# Shaping a minibinder to a WbuC cupin surface

How can a small protein grip a surface that mixes charges, exposed backbone and oily side chains? Each polar group it buries gives up water and needs a new partner, while each hydrophobic patch needs a matching shape. That was the problem posed by this site on a WbuC family cupin fold metalloprotein from a Pseudomonadota bacterium. All the structures and outcomes here came from computation, and none from an experiment.

The target: MIKLIDEKVMAETASKALASPRLRMNYNYHELSDPVQRMLNAIEPESYIRPHRHKNPDKTEMFIVLKGRGVVVIFDNEGNVVEHYLMEAGGNTLAVEIPPGVWHSIFSLDKATVFLEVKDGPYAAISDKGFASWSPVPDDSEAAKKYLERLRASLGY

The starting binder, our first baseline: MKLSEEQREEYREVMYRLVGELQALFGDGNQPDEDEIQDPAEEAFDKLKEIMPDESEQEIADLLDERVVYPVAAGKDSAEILKELEEIADQ

The two are predicted to dock like this:
């Protein structure tokens, strides 16, 4: 079945993200059992995505900004920022591909920012994401908020 | 799979809870974040490791993905999923 990524799907996903407790929402074009995962991620600027990596199973993933702006952050094993990459729809950098085993996170700079994410599948619920122990758990919402604020400020956003 | 009667009851309770939690996440056309799926799956996994000591961690992880997570996400009927999980435990 032919499926479109269009303004309607992006706007609906962004609207659901704003209403979500996590302030983000995905829209899956794939089944979780598919060998390639293809999804939209609508991410509000205050949404905290815990630093993580994909290892065992190893997964390559790519983020492509479709609307708004976002920042991919790369960390070393100790939680220090090694690199960061600004993505801007219609700008110079549109996408970042992240190899397996690399600690990373992403945050958006604009309301209603939408990414396309493409990742190796199938989804493995037990081992899909390894979360960074040096980063706050999302349940500690105050620590997560402060961490994200400090991270953004340290990078000049 | 070789479970005692007590282990089968514990297995049933874990699976019923997991299917219910995932059904709630995927209900009404919602598409939960991968973290939201991973949390309940890991809880079930930890309990199943104690219940099924003869099964490897990979076998338990595959059971959860293939027989629970993927079917629930695909919209398969929960009663059918639970019936199939009972049949697996009977073997």
């Amino acid at each position: 079945m032919i499926k479109l990524i269009d303004e309607k799907v992006m706007a609906e996903t962004a609207s659901k993200a704003l209403a979500s407790p996590r302030l983000r929402m995905n829209y899956n074009y794939h089944e979780l059992s598919d060998p390639v995962q293809r999804m939209l991620n609508a991410i509000e600027p205050e949404s905290y995505i815990r630093p993580h990596r994909h290892k065992n199973p190893d997964k390559t993933e790519m983020f492509i900004v479709l609307k708004g702006r976002g920042v991919v952050v790369i960390f070393d094993n100790e939680g220090n920022v090694v690199e960061h990459y600004l993505m801007e729809a219609g700008g110079n950098t549109l996408a970042v591909e992240i190899p397996p085993g690399v600690w990373h996170s992403i945050f958006s700079l604009d309301k209603a920012t939408v990414f396309l994410e493409v990742k190796d599948g199938p989804y493995a619920a037990i081992s899909d994401k390894g979360f960074a122990s040096w980063s706050p758990v999302p349940d500690d919402s105050e620590a997560a908020k402060k961490y994200l604020e400090r991270l953004r400020a340290s990078l000049g956003y | 799979m070789k479970l005692s009667e007590e282990q089968r009851e514990e297995y049933r309770e874990v699976m019923y809870r997991l299917v219910g939690e995932l059904q709630a996440l995927f209900g009404d056309g919602n598409q939960p974040d991968e973290d939201e799926i991973q949390d309940p799956a890991e809880e079930a996994f930890d309990k199943l490791k104690e219940i099924m000591p003869d099964e490897s961690e990979q076998e338990i992880a595959d059971l959860l993905d293939e027989r629970v997570v993927y079917p629930v996400a695909a919209g398969k009927d929960s009663a059918e999923i639970l019936k199939e999980l009972e049949e697996i435990a009977d073997q």

Every change was made in this 91-residue binder, and each design was compared with the baseline, the best one up to that point.

## Pro32 to Thr and Ala61 to Met

Pro32 to Thr with Ala61 to Met was predicted to be neutral. Loop position 32 still only grazed the target, and methionine in helix 3 lay against target Ile126, as alanine had. The longer side chain found no new partner.

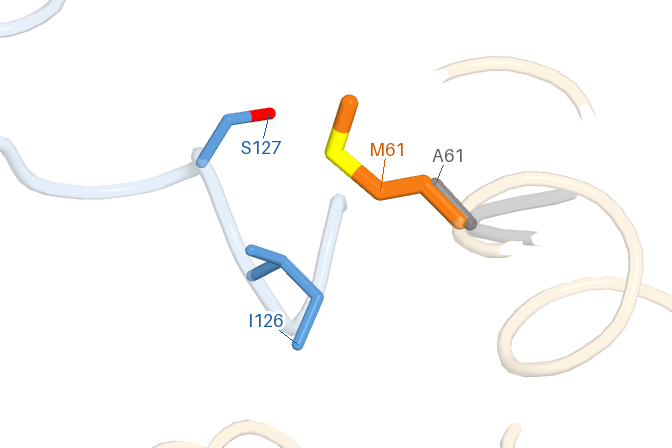
Ala61 to Met near target Ile126 and Ser127, with the old side chain gray, the new one orange and target residues blue. In every panel, a dashed line is a polar contact in that particular model; a bond that most other predictions lack is treated as absent in the text.

## Phe45 to Val and Tyr70 to Met

Phe45 to Val with Tyr70 to Met was predicted to weaken binding severely, leaving no reliable docked arrangement. Phe45, in helix 2, had covered target Ile126. Tyr70, in helix 3, had rested against target Leu32, Ser33, Pro122 and Tyr123 and hydrogen-bonded to the Tyr123 backbone. Losing these rings probably removed important anchoring, though the blame could not be divided.

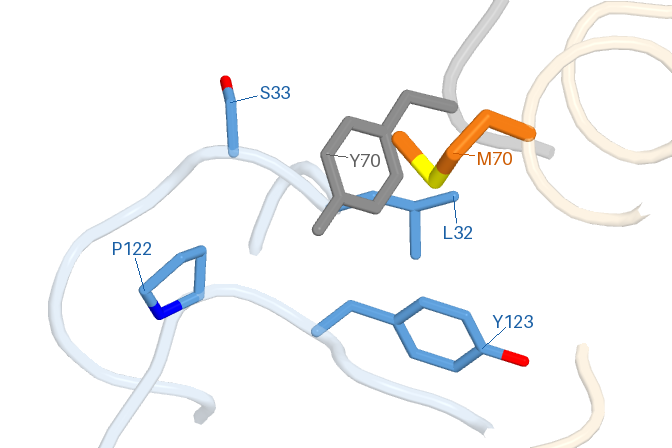
Tyr70 to Met beside target Leu32, Ser33, Pro122 and Tyr123.

## Gln38 to Val and Phe45 to Tyr

Predicted binding hardly moved with Gln38 to Val and Phe45 to Tyr. Position 38, in helix 2, remained marginal, and tyrosine kept a ring against target Ile126. Binder Asp33 and Asp35 lost their salt bridges to target Arg24 at no evident net cost.

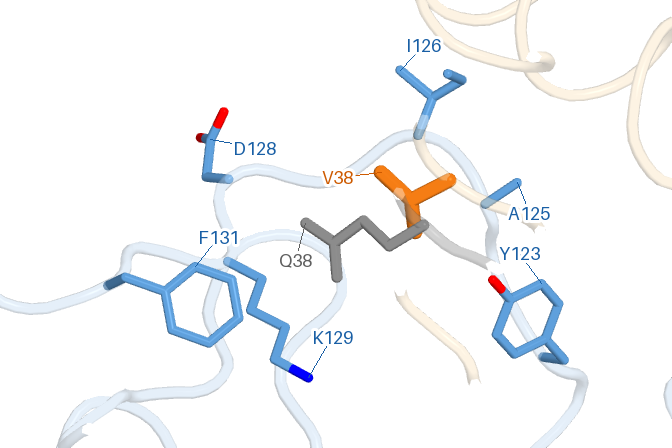
Gln38 to Val near target Tyr123, Ala125, Ile126 and Lys129.

## Glu36 to Trp and Glu42 to Leu

Glu36 to Trp and Glu42 to Leu, both in helix 2, were together predicted to be neutral. The glutamates had only skimmed the target, whereas tryptophan covered its Ser20, Pro21 and Arg22 and leucine met its Ile126. But salt bridges to target Arg22 and Lys119 disappeared, perhaps cancelling the gain.

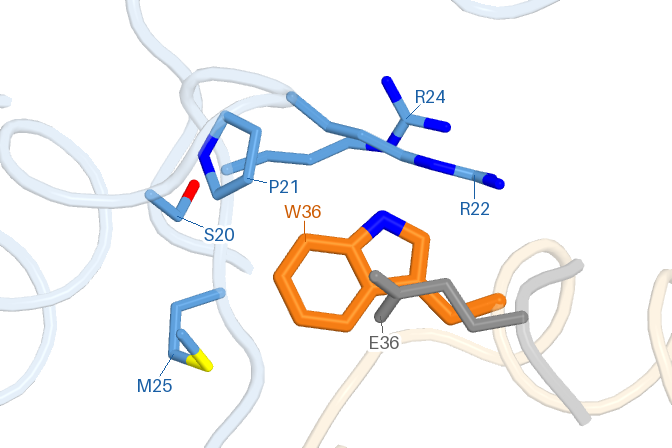
Glu36 to Trp beside target Ser20, Pro21 and Arg22.

## Ala73 to Met and Ala74 to Val

Ala73 to Met with Ala74 to Val, in helix 3, was predicted to be deleterious. Methionine reached beyond target Leu32 to Ser33 and Tyr123, while position 74 stayed peripheral. The binder shifted, and its Gln31 left target Tyr27 and Asn28 for other partners. There was probably too little room for the added bulk.

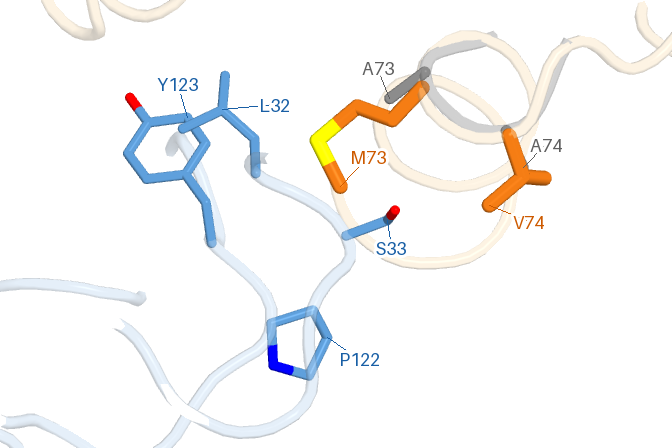
Ala73 to Met and Ala74 to Val near target Leu32, Ser33 and Tyr123, with the old binder laid onto the new pose.

## Phe45 to Met and Asp65 to Met

Phe45 to Met with Asp65 to Met was predicted to weaken binding. Met45 still touched target Ile126. In helix 3, Met65 spread over target Tyr123 to Ala125 but could not keep aspartate's hydrogen bond to the Ala125 backbone, and binder Tyr70 lost its packing against target Tyr123. Either the missing ring or the missing polar group could have mattered.

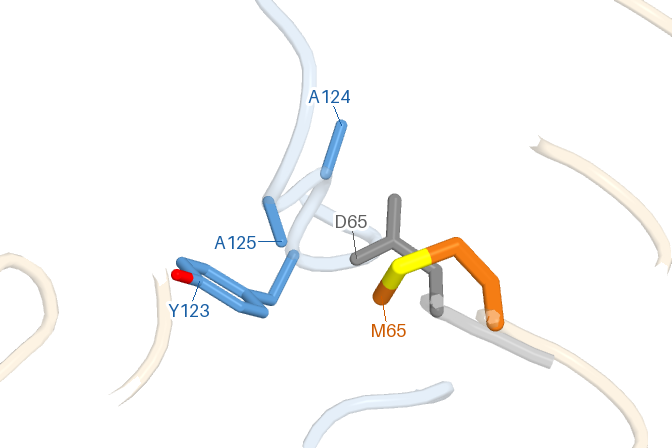
Asp65 to Met beside target Tyr123, Ala124 and Ala125.

## Gln31 to His and Asp39 to Glu

Gln31 to His with Asp39 to Glu was predicted to strengthen binding, and this design became the baseline. In the loop, histidine kept glutamine's contacts with target Tyr27 and Asn28, including the backbone hydrogen bond, and added Asn26. Binder Glu42 also settled against target Ile126. Glu39, in helix 2, had no lasting partner, so the flat, polar histidine seemed the likelier contributor.

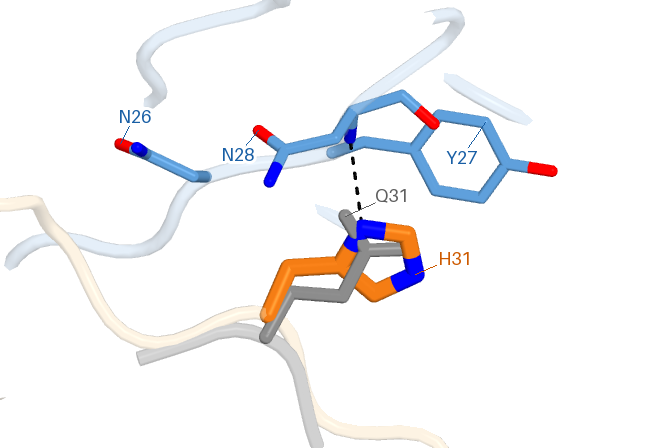
Gln31 to His beside target Asn26, Tyr27 and Asn28.

## Pro32 to Tyr and Glu42 to Arg

Pro32 to Tyr with Glu42 to Arg was predicted to be beneficial, and both changes joined the baseline. Where proline had only brushed target Asn26, tyrosine lay against target Asn28 and Leu32 and hydrogen-bonded to Asn28 through its own backbone. Arg42 bonded to the target's Ile126 backbone.

The loop's contacts also rearranged: binder His31 left target Asn26 and Asn28, binder Asn30 engaged target Tyr27, and binder Asp28 paired with target Lys16. Freeing the backbone from proline may have helped, but threonine had brought no gain, suggesting that the ring mattered too.

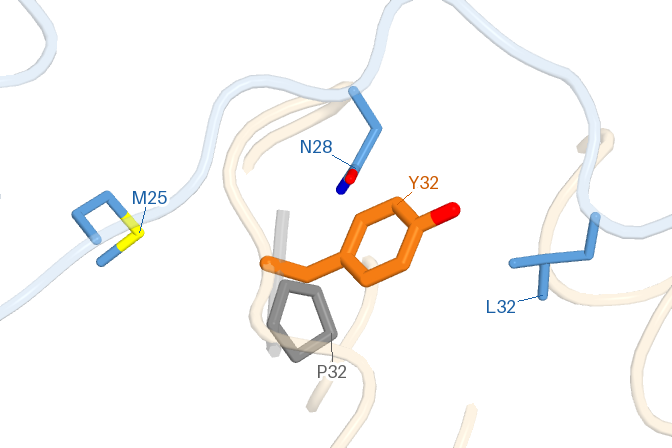
Pro32 to Tyr near target Met25, Asn28 and Leu32.

## Glu34 to Gly and Ala73 to Gly

Glu34 to Gly with Ala73 to Gly left predicted binding about level. In helix 2, Glu34 had hydrogen-bonded to target His30 and Gln37 and paired with Lys119; glycine kept only the backbone bond to Tyr123. Gly73 loosened from target Leu32, which binder Phe26 and Ile37 now met. That new packing, and relief from repulsion between Glu34 and target Asp128, may have offset the losses.

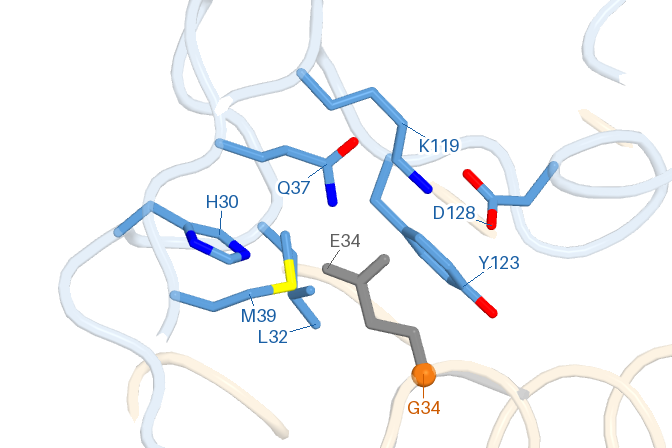
Glu34 to Gly among target His30, Gln37, Lys119, Tyr123 and Asp128.

## Tyr32 to Pro and Asp54 to Glu

Tyr32 to Pro with Asp54 to Glu was predicted to be deleterious. Proline gave up tyrosine's hold on target Asn28 and Leu32, and the loop's links to target Lys16 and, through binder Asn30, Tyr27 dissolved. Loop position 54 had no persistent target contact either way, pointing to Tyr32 as the likely source of the earlier gain.

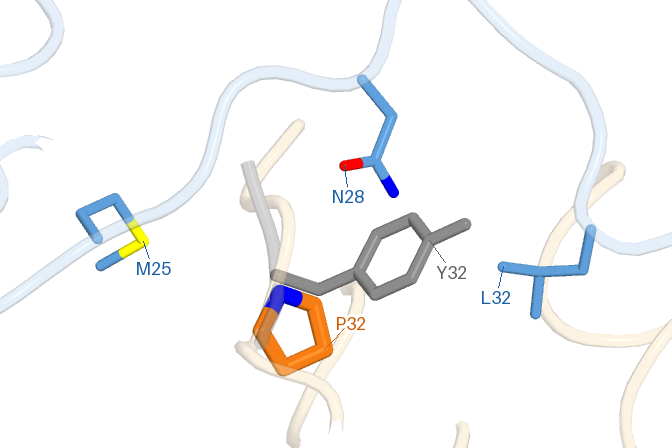
Tyr32 to Pro near target Met25, Asn28 and Leu32.

## Glu34 to Val and Tyr70 to Trp

The prediction for Glu34 to Val with Tyr70 to Trp was neutral. Valine dropped glutamate's side-chain bonds but touched target Met39 and kept the backbone bond to Tyr123. Tryptophan preserved tyrosine's contact with target Leu32 and Ser33 and its bond to the Tyr123 backbone. Another aromatic hydrogen-bond donor could apparently do the job.

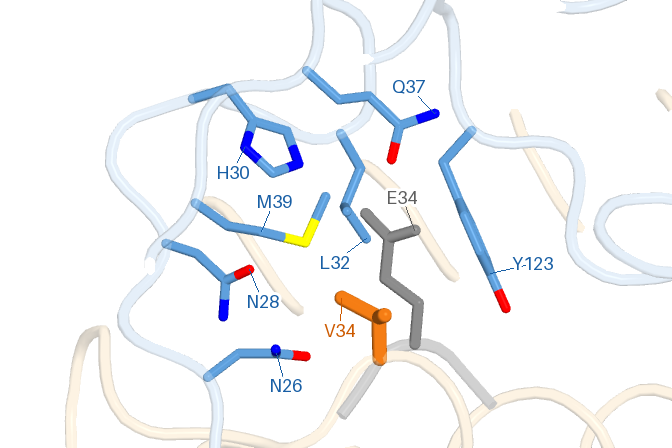
Glu34 to Val near target Asn26, Met39 and Tyr123.

## Arg42 to Gln and Ala74 to Ser

Arg42 to Gln with Ala74 to Ser made little difference to predicted binding. Glutamine lost the hydrogen bond to the target's Ile126 backbone, and serine, like alanine, only skirted target Glu31. Arginine's bond therefore looked dispensable.

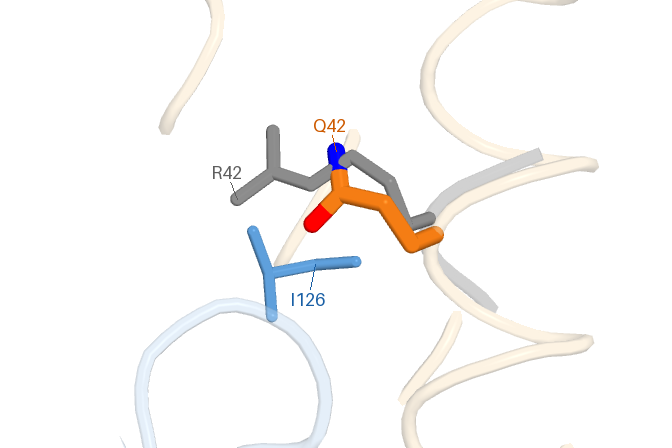
Arg42 to Gln beside target Ile126.

## Ala41 to Glu and Ala61 to Ile

Ala41 to Glu with Ala61 to Ile was predicted to weaken binding. In helix 2, Ala41 had sat lightly by target Ala125 and Ile126. Glutamate gained a hydrogen bond to target Tyr123, but binder Glu34 lost its backbone bond to that residue. Ile61 still met target Ile126. Since methionine had been tolerated at 61, the charge at 41 or isoleucine's branching may have been responsible.

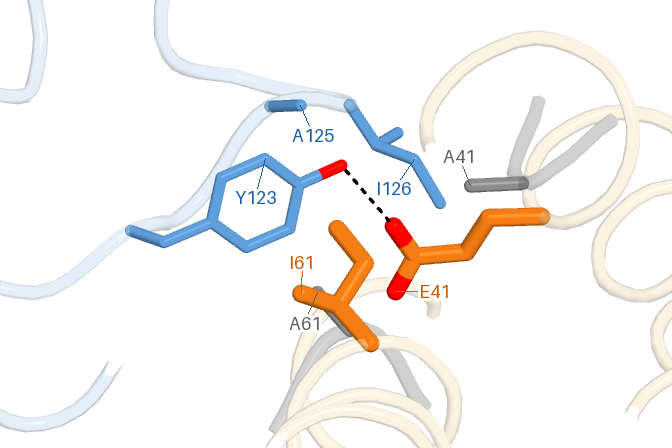
Ala41 to Glu and Ala61 to Ile near target Tyr123, Ala125 and Ile126.

## Asp33 to Glu and Asp65 to Glu

Lengthening two acids, Asp33 to Glu and Asp65 to Glu, was predicted to be deleterious. In the loop, Glu33 kept the salt bridge to target Arg24, lost that to Arg22 and reached the Met25 and Asn26 backbone. Glu65 added a bond to the target's Ile126 backbone, while binder Asp35 lost target Arg24. Similar salt-bridge losses had been tolerated before, so the contacts did not clearly explain this result.

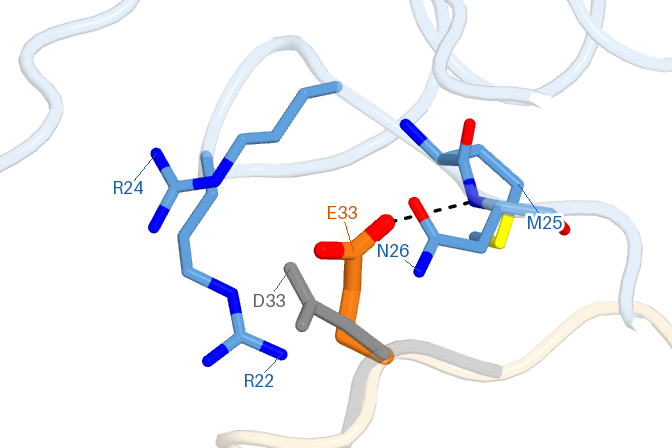
Asp33 to Glu beside target Arg22, Arg24, Met25 and Asn26.

## Asn30 to Thr and Asp33 to Trp

Asn30 to Thr with Asp33 to Trp was predicted to weaken binding. Threonine kept the loop's backbone bonds to target Asn28 but lost the hydrogen bond to Tyr27. Tryptophan traded salt bridges with target Arg22 and Arg24 for packing against Met25 and Asn26. Loop links to target Thr13, Lys16 and Leu32 also went, suggesting a wider disturbance.

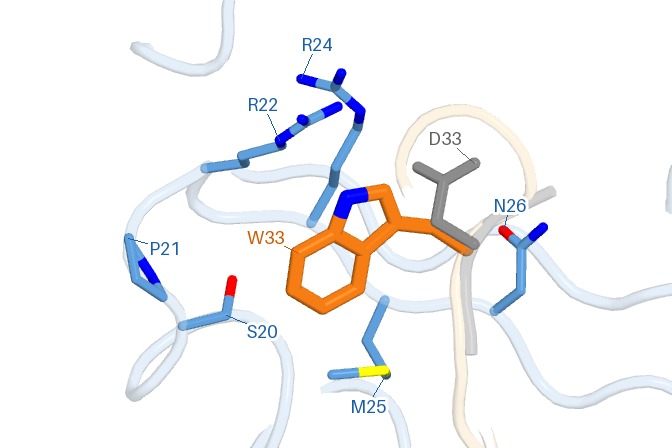
Asp33 to Trp near target Arg22, Arg24, Met25 and Asn26.

## What this target asks of a binder

The best design carried Gln31 to His, Pro32 to Tyr, Asp39 to Glu and Glu42 to Arg. It was predicted to bind far more strongly than the start, with a confidently modelled interface.

Its sequence: MKLSEEQREEYREVMYRLVGELQALFGDGNHYDEDEIQEPAREAFDKLKEIMPDESEQEIADLLDERVVYPVAAGKDSAEILKELEEIADQ

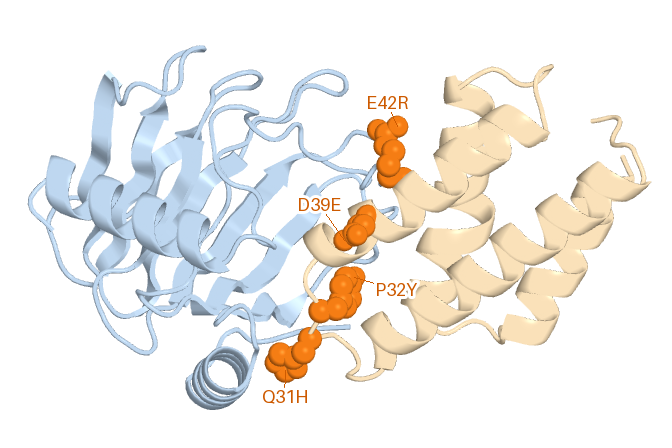
The final complex, with the target pale blue, the binder pale orange and side chains that differ from the start as orange spheres.

The predictions favored a binder loop fitted along the target strand around Tyr27 and Asn28: Asn30 supplying hydrogen bonds, His31 nestling against target Thr13, Lys16 and Tyr27, and Tyr32 covering target Asn28 and Leu32. They favored aromatic side chains at binder 45, over target Ile126, and at 70, where the ring also offered a donor to the target's Tyr123 backbone. Short acids were preferred at binder 33, facing the target's arginines, and at 65, facing its Ala125 backbone. Side chains at binder 34, 36, 38 and 42 were more negotiable.

Changes came in pairs, so single-residue lessons remained inferences. With that caution, the predictions argued against proline at binder 32, removing the rings at 45 and 70, adding bulk at 73 and 74, and combining an acid at 41 with branching at 61.